User: My target is a NUDIX domain-containing protein: MNTRVQTRVSAYAVAVEDGQLLLARLSDASPVFTPGLWHLPGGGIDPGEQPVEALARELREETGLELVAARLLDARTYAVQRHGIDWNLTALFYAVDLKAGAPVVVETDGSTDAAVWIPLADLDDSLLSPAAADALRLLAPSP

The starting binder is a nanobody: EVQLVESGGGVVQPGGSLRLSCVASRIVSRIDTAAWYRQTPGNQRDWLATISKSGTRIYADSVKGRFTVSRDNAKNTVYLQMNSLRPEDTALYYCRDDKNGYWGQGTLVTVSS

Structure prediction before any mutation:
């Protein structure tokens, strides 16, 4: 009865080129994860969308880049409290191929204030959203 | 109350250098992950660089190779070294404590001949 749990399903892009991961810096408008963290491009799947359609839309908005191909890698859940809301987020991670180009944030007043290719060697967990940190682990070689 | 204070702005010719400082005004509050931004009139703040608590540095493409972010944790201070300045670097420069969401009031950098 007194629960404030909100459920969200999001699609996220894991794009790697030349040893660099495409990341989006969360703005103060971020609804779920803490502003200033580096997060994956992507976002919530709207009613009537397939996950890959949402991914393409979010990539255009947040990075200006066009999705060429996507392959599902993994799914994970996150429990996050923000602004008095208990979020239950399901994240779908997609390996993506993007059309060549420099990332530019297209949306105004959105949840992203920068999009950047960052060398994998330069990333540490303290800079990353929980989802982005898990994506980095997915890129590590498995035994 | 925690406040961040930027300093080091001024007028410089193209090709010149400036070093900006950002210091927390309260001794009990330590800067965690910090970022530098700049803003021109009528535009949103542009992210420039981030430095983590452990010293990991990330830069925007527009300043990579020209700007260096650093920190001195004993002094609770973050720096932005700006080299090879261009007229388009003219802006109000802000520092931000990412973890706590605090902003400074900004320091003006003008690059003109």
């Amino acid at each position: 009865m007194n629960t404030r749990v909100q459920t969200r399903v999001s699609a996220y892009a894991v794009a790697v080129e030349d040893g660099q991961l495409l990341l989006a810096r969360l703005s103060d408008a971020s609804p779920v994860f803490t502003p200033g963290l580096w997060h994956l491009p992507g976002g919530g799947i709207d009613p009537g969308e397939q996950p890959v359609e949402a991914l393409a839309r979010e990539l255009r908005e947040e990075t200006g880049l066009e999705l060429v191909a996507a392959r599902l890698l993994d799914a994970r859940t996150y429990a996050v409290q923000r602004h008095g809301i208990d979020w239950n987020l399901t994240a779908l991670f997609y390996a993506v191929d993007l059309k060549a180009g420099a990332p530019v944030v297209v949306e105004t007043d959105g949840s992203t204030d920068a999009a950047v290719w960052i060398p994998l060697a330069d990333l540490d967990d303290s800079l990353l959203s929980p989802a982005a940190a898990d994506a980095l682990r997915l890129l590590a070689p498995s035994p | 109350e925690v406040q961040l204070v930027e300093s080091g702005g001024g007028v410089v010719q193209p090709g010149g250098s400036l070093r900006l400082s950002c210091v927390a005004s309260r001794i009990v509050s330590r800067i965690d992950t910090a970022a530098w931004y700049r803003q021109t009139p009528g535009n949103q703040r542009d992210w420039l660089a981030t430095i983590s608590k452990s010293g990991t540095r990330i830069y925007a493409d527009s300043v990579k190779g020209r700007f260096t972010v650093s920190r001195d944790n004993a002094k609770n201070t973050v720096y932005l070294q700006m080299n090879s300045l261009r007229p388009e670097d003219t802006a109000l420069y802000y520092c931000r404590d990412d973890k706590n969401g605090y902003w400074g009031q900004g320091t003006l950098v003008t690059v003109s001949s």

How does it sit on the target?

Expert: Every structure and binding effect described here comes from computation rather than experiment. Numbering is sequential along each chain, not an antibody scheme.

In the binder's framework, Tyr37 hydrogen-bonds to target Arg25 and Asp113, Gln44 bonds to target Asp109, and Trp47 lies against target Arg25, Trp38, Ala114 and Val116. In CDR2, Ile58 rests on target Trp38, Ile118 and Leu127, while Thr56 bonds to target Asp124. From CDR3, Arg96 and Asp98 form salt bridges with target Asp28 and Arg25, respectively.

User: How does changing binder Ser54 to Asp affect the bound state?

Expert: It is predicted to be destabilised, so the starting design remains our reference, the best so far. Ser54 only grazes target Asp124, and the variant cannot be placed reliably. Repulsion between neighbouring carboxylates is a plausible cause.

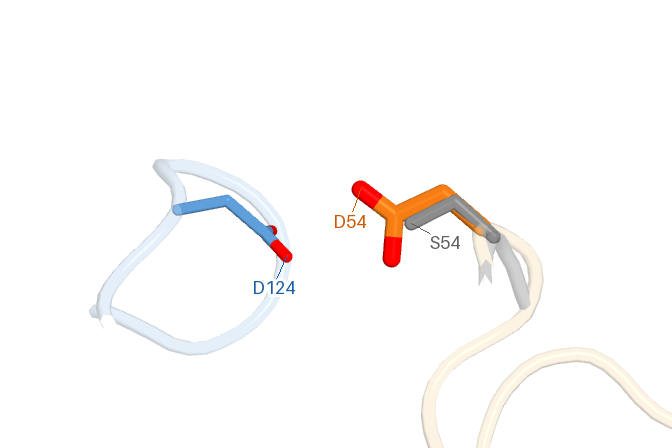
Ser54 to Asp, laid onto the earlier pose near target Asp124, with the old side chain gray, the new one orange and the target blue. In every panel, a dashed line is a polar contact in that particular model; the discussion ignores those that don't recur across predictions.

User: Should Ser29 to Pro with Ser54 to Lys be considered a gain-of-binding variant?

Expert: Yes, it gains predicted binding and becomes the reference. Lys54 settles against target Asp124, while binder position 29 makes no lasting contact before or after. Binder Thr33 gains hydrogen bonds to target Ser126, although losses elsewhere include binder Arg96's salt bridge. Charge complementarity would fit both results at position 54, but neither replacement is isolated here.

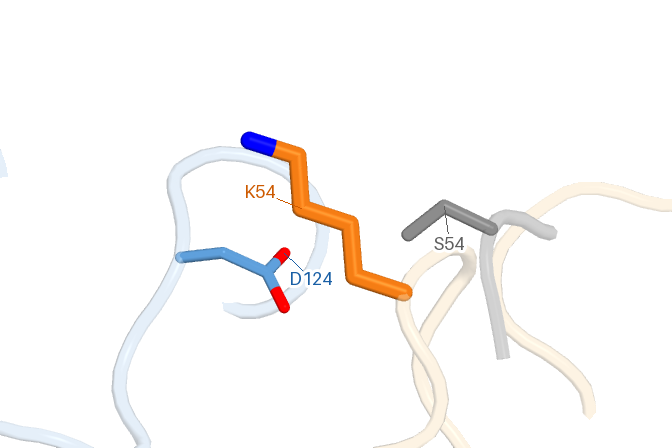
Ser54 to Lys beside target Asp124.

User: Does Asp32 to Asn with Asp98 to Gln undermine what the reference does well?

Expert: Yes, severely in the predictions, which yield no dependable pose. Binder Asp32 only brushes target Ser126, whereas Asp98 pairs with target Arg25. Neutral glutamine cannot keep that salt bridge, which is the likelier cause, though the replacements come together.

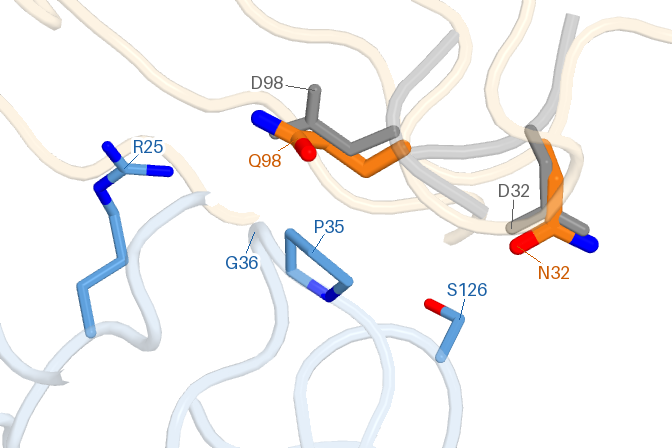
Asp98 to Gln and Asp32 to Asn, with target Arg25, Pro35, Gly36 and Ser126.

User: Does the variant with Asp32 to Gly and Thr33 to Trp retain less affinity than the reference?

Expert: Yes, it is expected to retain less. Gly32 has no stable contact, and Trp33 trades threonine's hydrogen bonds to target Ser126 for a backbone bond to target Gly36 and contact with Gly36 and Leu37. Binder Lys53 and Thr56 also lose hydrogen bonds, so the bulky ring or the flexible glycine may shift the fit.

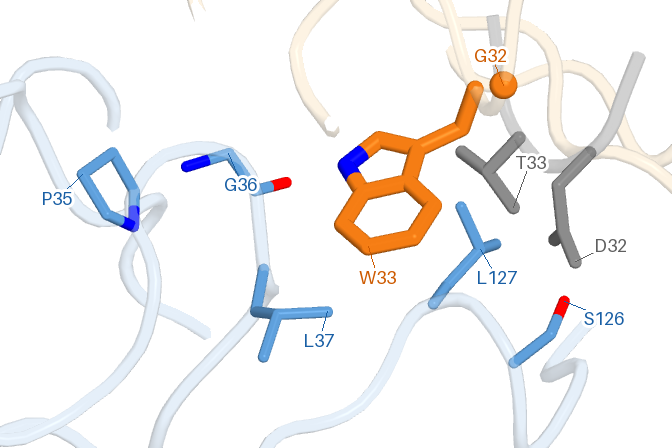
Thr33 to Trp and Asp32 to Gly, near target Gly36, Leu37 and Ser126.

User: How would you characterise the impact of Asp98 to Trp?

Expert: The modelled complex is strongly destabilised, and its arrangement becomes uncertain. Aspartate offers target Arg25 an opposite charge while fitting against target Gly36. A large, neutral indole probably serves neither role.

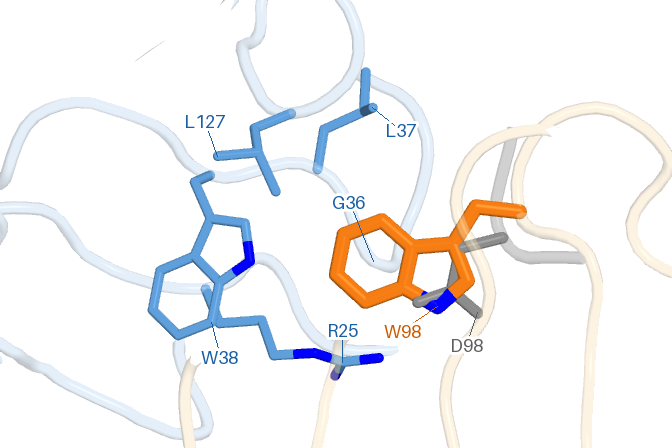
Asp98 to Trp, overlaid on the earlier pose near target Arg25, Gly36 and Trp38.

User: Is Ile58 to Trp a gain-of-binding replacement?

Expert: No, predicted binding falls sharply. In the reference, Ile58 nestles among target Trp38, Val116, Ile118 and Leu127. The variant has no trustworthy pose, but tryptophan is plausibly too large for this hydrophobic patch.

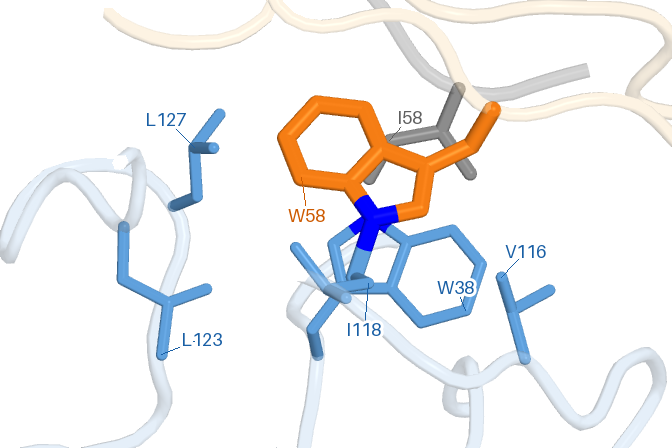
Ile58 to Trp among target Trp38, Val116, Ile118 and Leu127.

User: Does Ile58 to Leu undermine the reference?

Expert: Yes, computed binding is weaker, though the drop is smaller than with tryptophan. Again the placement is unresolved. Leucine matches isoleucine in size and hydrophobicity but branches farther from the backbone, suggesting that shape matters at this patch too.

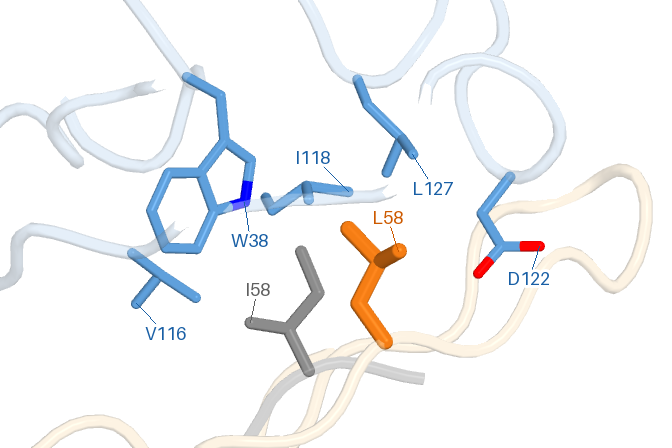
Ile58 to Leu, with target Trp38, Val116, Ile118 and Leu127.

User: Does the Asp32 to Ser variant retain less affinity?

Expert: No, it is predicted to hold more, and it becomes the reference. Asp32 skims target Ser126, while Ser32 makes no persistent contact. Binder Tyr37 regains its bond to target Asp113 and binder Gln44 meets target Thr108, but binder Thr33 and Lys53 lose their bonds to target Ser126. These mixed changes do not clearly explain the gain.

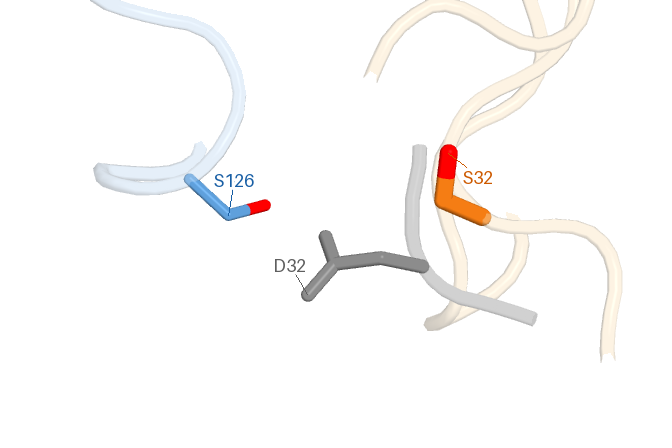
Asp32 to Ser near target Ser126.

User: What does Thr56 to Met do to the bound state?

Expert: It destabilises it in the model. Here Thr56 leans on target Leu127, while methionine also reaches target Asp122, Leu123 and Asp124. The contacts leave the loss unexplained, and show that touching more surface need not help.

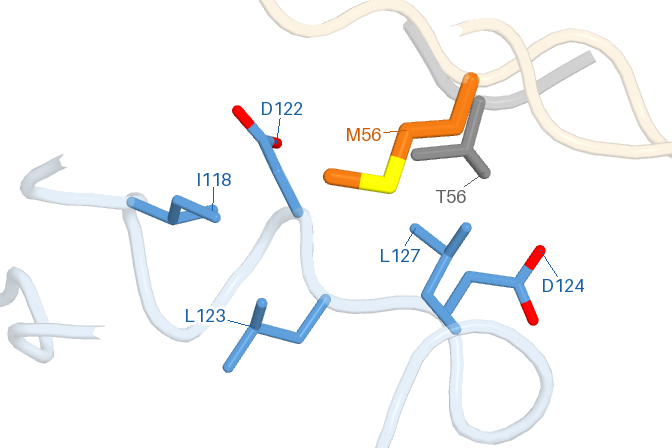
Thr56 to Met alongside target Asp122, Leu123, Asp124 and Leu127.

User: Should Thr33 to Asn count as a gain-of-binding variant?

Expert: Yes, the predicted gain is large, making this the new reference. Thr33 hardly reaches target Leu127, whereas Asn33 hydrogen-bonds to the backbone and side chain of target Ser126. Binder Lys53 and Lys54 also come to rest against target Ser126 and Asp124, respectively. The amide seems to have the reach and geometry to secure this edge of the interface.

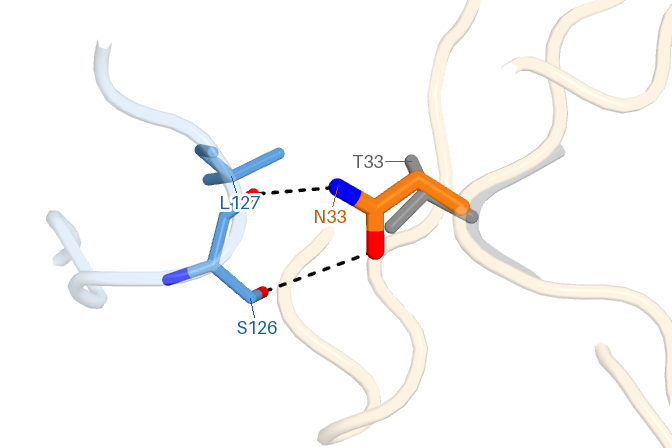
Thr33 to Asn beside target Ser126 and Leu127.

User: Does Thr50 to Val with Lys53 to His undermine that reference?

Expert: No, it keeps pace in the predictions, but is not carried forward. Val50 turns glancing contact with target Trp38 and Leu127 into closer packing. Meanwhile, His53 largely loses lysine's contact with target Ser126, and binder Asn33 loses its bond to that serine's side chain. The effects may cancel.

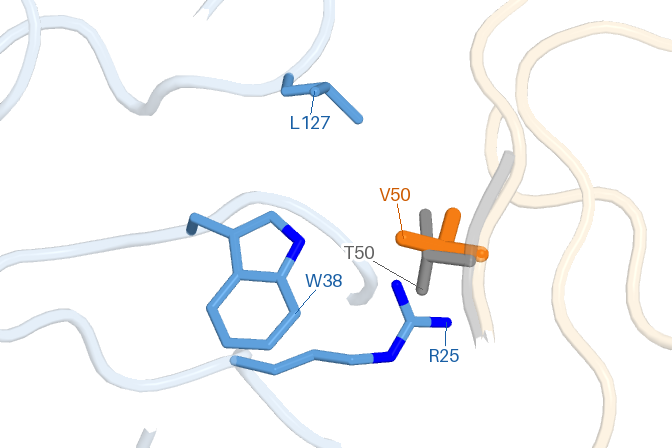
Thr50 to Val, with target Arg25, Trp38 and Leu127.

User: Does the Ala35 to Gly variant retain less affinity than the reference?

Expert: Yes, far less is expected. Alanine's faint contact with target Arg25 disappears, binder Tyr37 lets go of target Asp113, and binder Lys53 leaves target Ser126. The methyl group may matter mainly by steadying the binder's own structure, since glycine allows much more backbone movement.

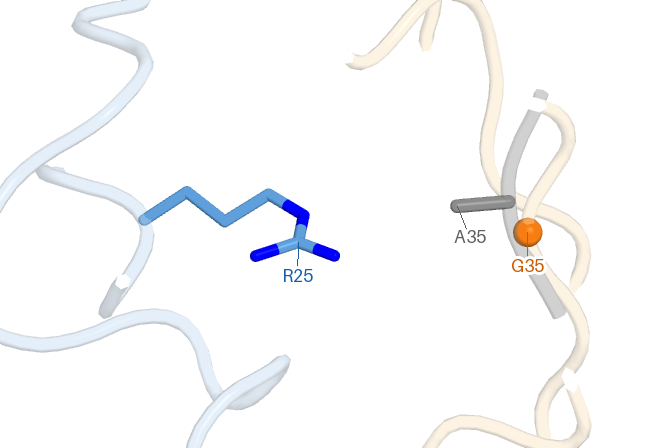
Ala35 to Gly near target Arg25.

User: How would you describe the effect of Asn33 to Leu on the bound state?

Expert: It is greatly destabilised in the prediction. Leucine touches target Leu37, Ser126 and Leu127, but its side chain cannot form asparagine's hydrogen bonds. Although CDR2 gains bonds, binder Tyr37 and Gln44 lose theirs to target Asp113 and Asp109. Similar size apparently cannot substitute for polarity here.

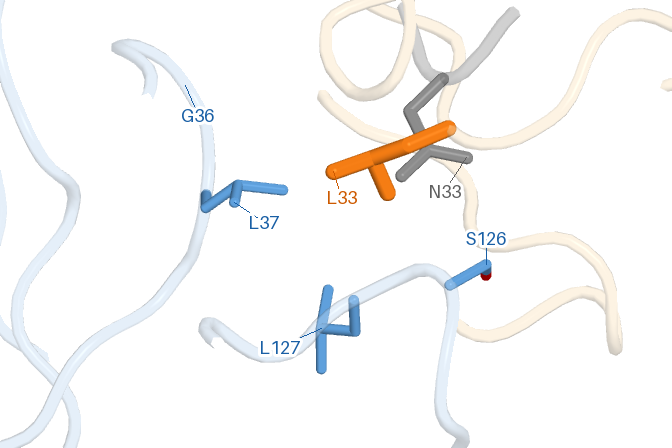
Asn33 to Leu among target Leu37, Ser126 and Leu127.

User: With binder Asn33 now present, is Thr56 to Met a gain-of-binding replacement?

Expert: No, computed binding is about the same, so threonine stays. Methionine gives up the hydrogen bond to target Asp124 and lies along target Leu123, Asp124 and Leu127, perhaps an even trade. The same replacement is unfavourable in the earlier reference, so its effect appears to depend on its surroundings.

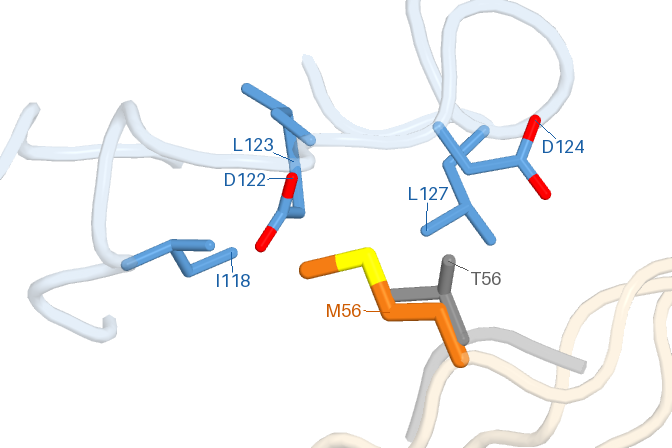
Thr56 to Met, with target Asp122, Leu123, Asp124 and Leu127.

User: Does Thr50 to Tyr undermine what the reference already achieves?

Expert: No, modelled binding holds level, and the reference is unchanged. The ring presses against target Trp38 and Leu127, which threonine scarcely reaches. That may be offset by binder Asn33 and Ser52 losing bonds to the side chains of target Ser126 and Asp124, respectively.

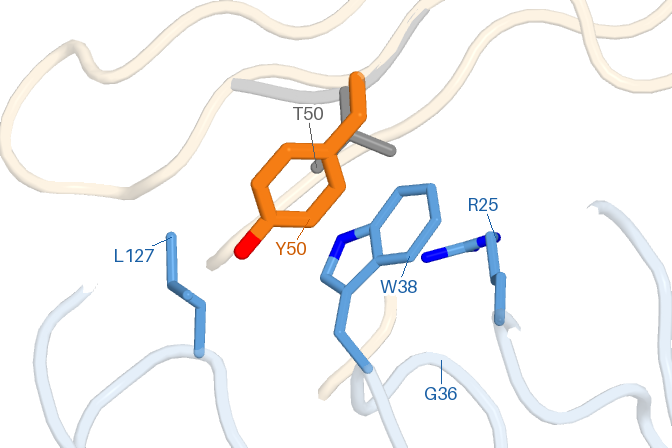
Thr50 to Tyr near target Arg25, Trp38 and Leu127.

User: Does combining Asn33 to Lys with Thr50 to Gln leave less affinity?

Expert: Yes, much less is predicted, and no reliable pose emerges. Binder position 50 tolerates valine and tyrosine, so suspicion falls on long, charged Lys33 replacing the amide that bonds to target Ser126. A contribution from Gln50 cannot be excluded.

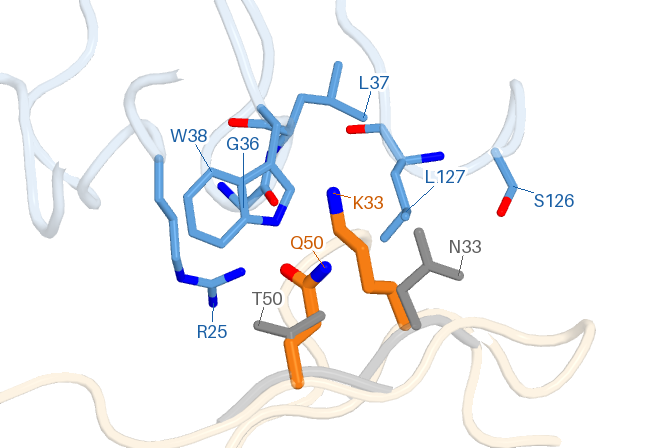
Asn33 to Lys and Thr50 to Gln, superimposed on the earlier pose near target Trp38, Ser126 and Leu127.

User: What is the impact of Arg96 to Pro on the bound state?

Expert: The computed complex is much less stable. Arg96 forms a salt bridge with target Asp28, despite sitting near the like charge of target Arg25. Proline makes no steady contact, and binder Tyr37 and Ile58 lose packing against target Arg25 and Trp38, respectively. Both the missing charge and proline's backbone constraint could contribute.

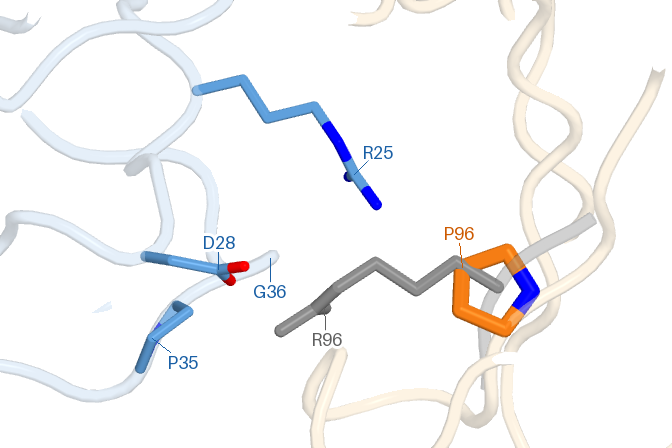
Arg96 to Pro, with target Arg25, Asp28, Pro35 and Gly36.

User: Should Asn33 to Asp be considered a gain-of-binding variant?

Expert: No, it loses a great deal of predicted binding. Asp33 merely brushes target Ser126 and Leu127, and binder Lys53 and Lys54 lose their packing on the target. Aspartate has nearly asparagine's shape, but it is charged and its side chain cannot donate a hydrogen bond, and either difference could explain the loss.

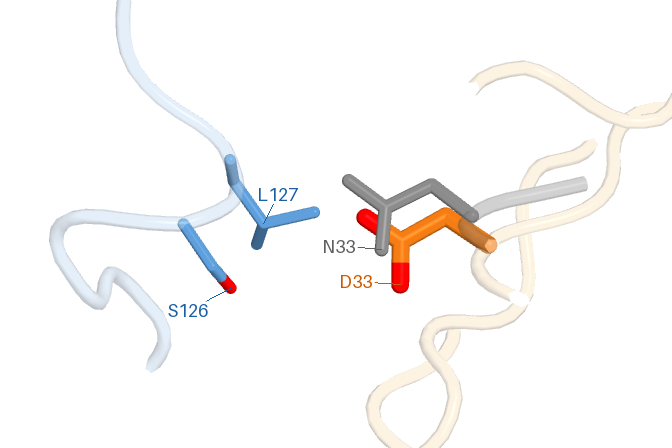
Asn33 to Asp beside target Ser126 and Leu127.

User: Which design comes out best overall?

Expert: The one carrying Ser29 to Pro, Asp32 to Ser, Thr33 to Asn and Ser54 to Lys. It is predicted to bind far better than the starting design, with a confidently modelled interface.

Its sequence is: EVQLVESGGGVVQPGGSLRLSCVASRIVPRISNAAWYRQTPGNQRDWLATISKKGTRIYADSVKGRFTVSRDNAKNTVYLQMNSLRPEDTALYYCRDDKNGYWGQGTLVTVSS

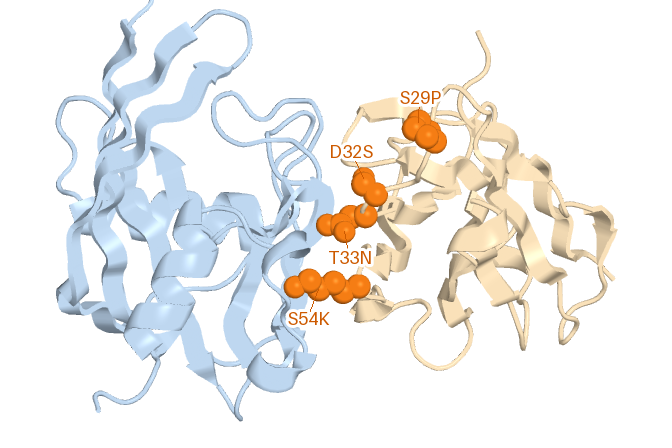
The whole final complex, with the target pale blue, the binder pale orange and side chains that differ from the start as orange spheres.

User: What does this target want from a binder?

Expert: The predictions favour a hydrophobic centre surrounded by well-matched polar groups. Binder Trp47 and Ile58 cover the patch around target Trp38, with isoleucine preferred over leucine or tryptophan at 58. Binder Asp98 and Arg96 supply opposite charges for target Arg25 and Asp28, and framework Tyr37 and Gln44 add hydrogen bonds. At the edge, the predictions favour a neutral amide at binder position 33 for target Ser126, serine over aspartate at binder position 32, and possibly lysine at 54 beside target Asp124.

In the binder, they argue against removing either salt bridge, placing an acid at 54, putting hydrophobic or charged residues at 33, or reducing Ala35 to glycine. Position 50 is more permissive, but extra packing there or at 56 brings no predicted gain.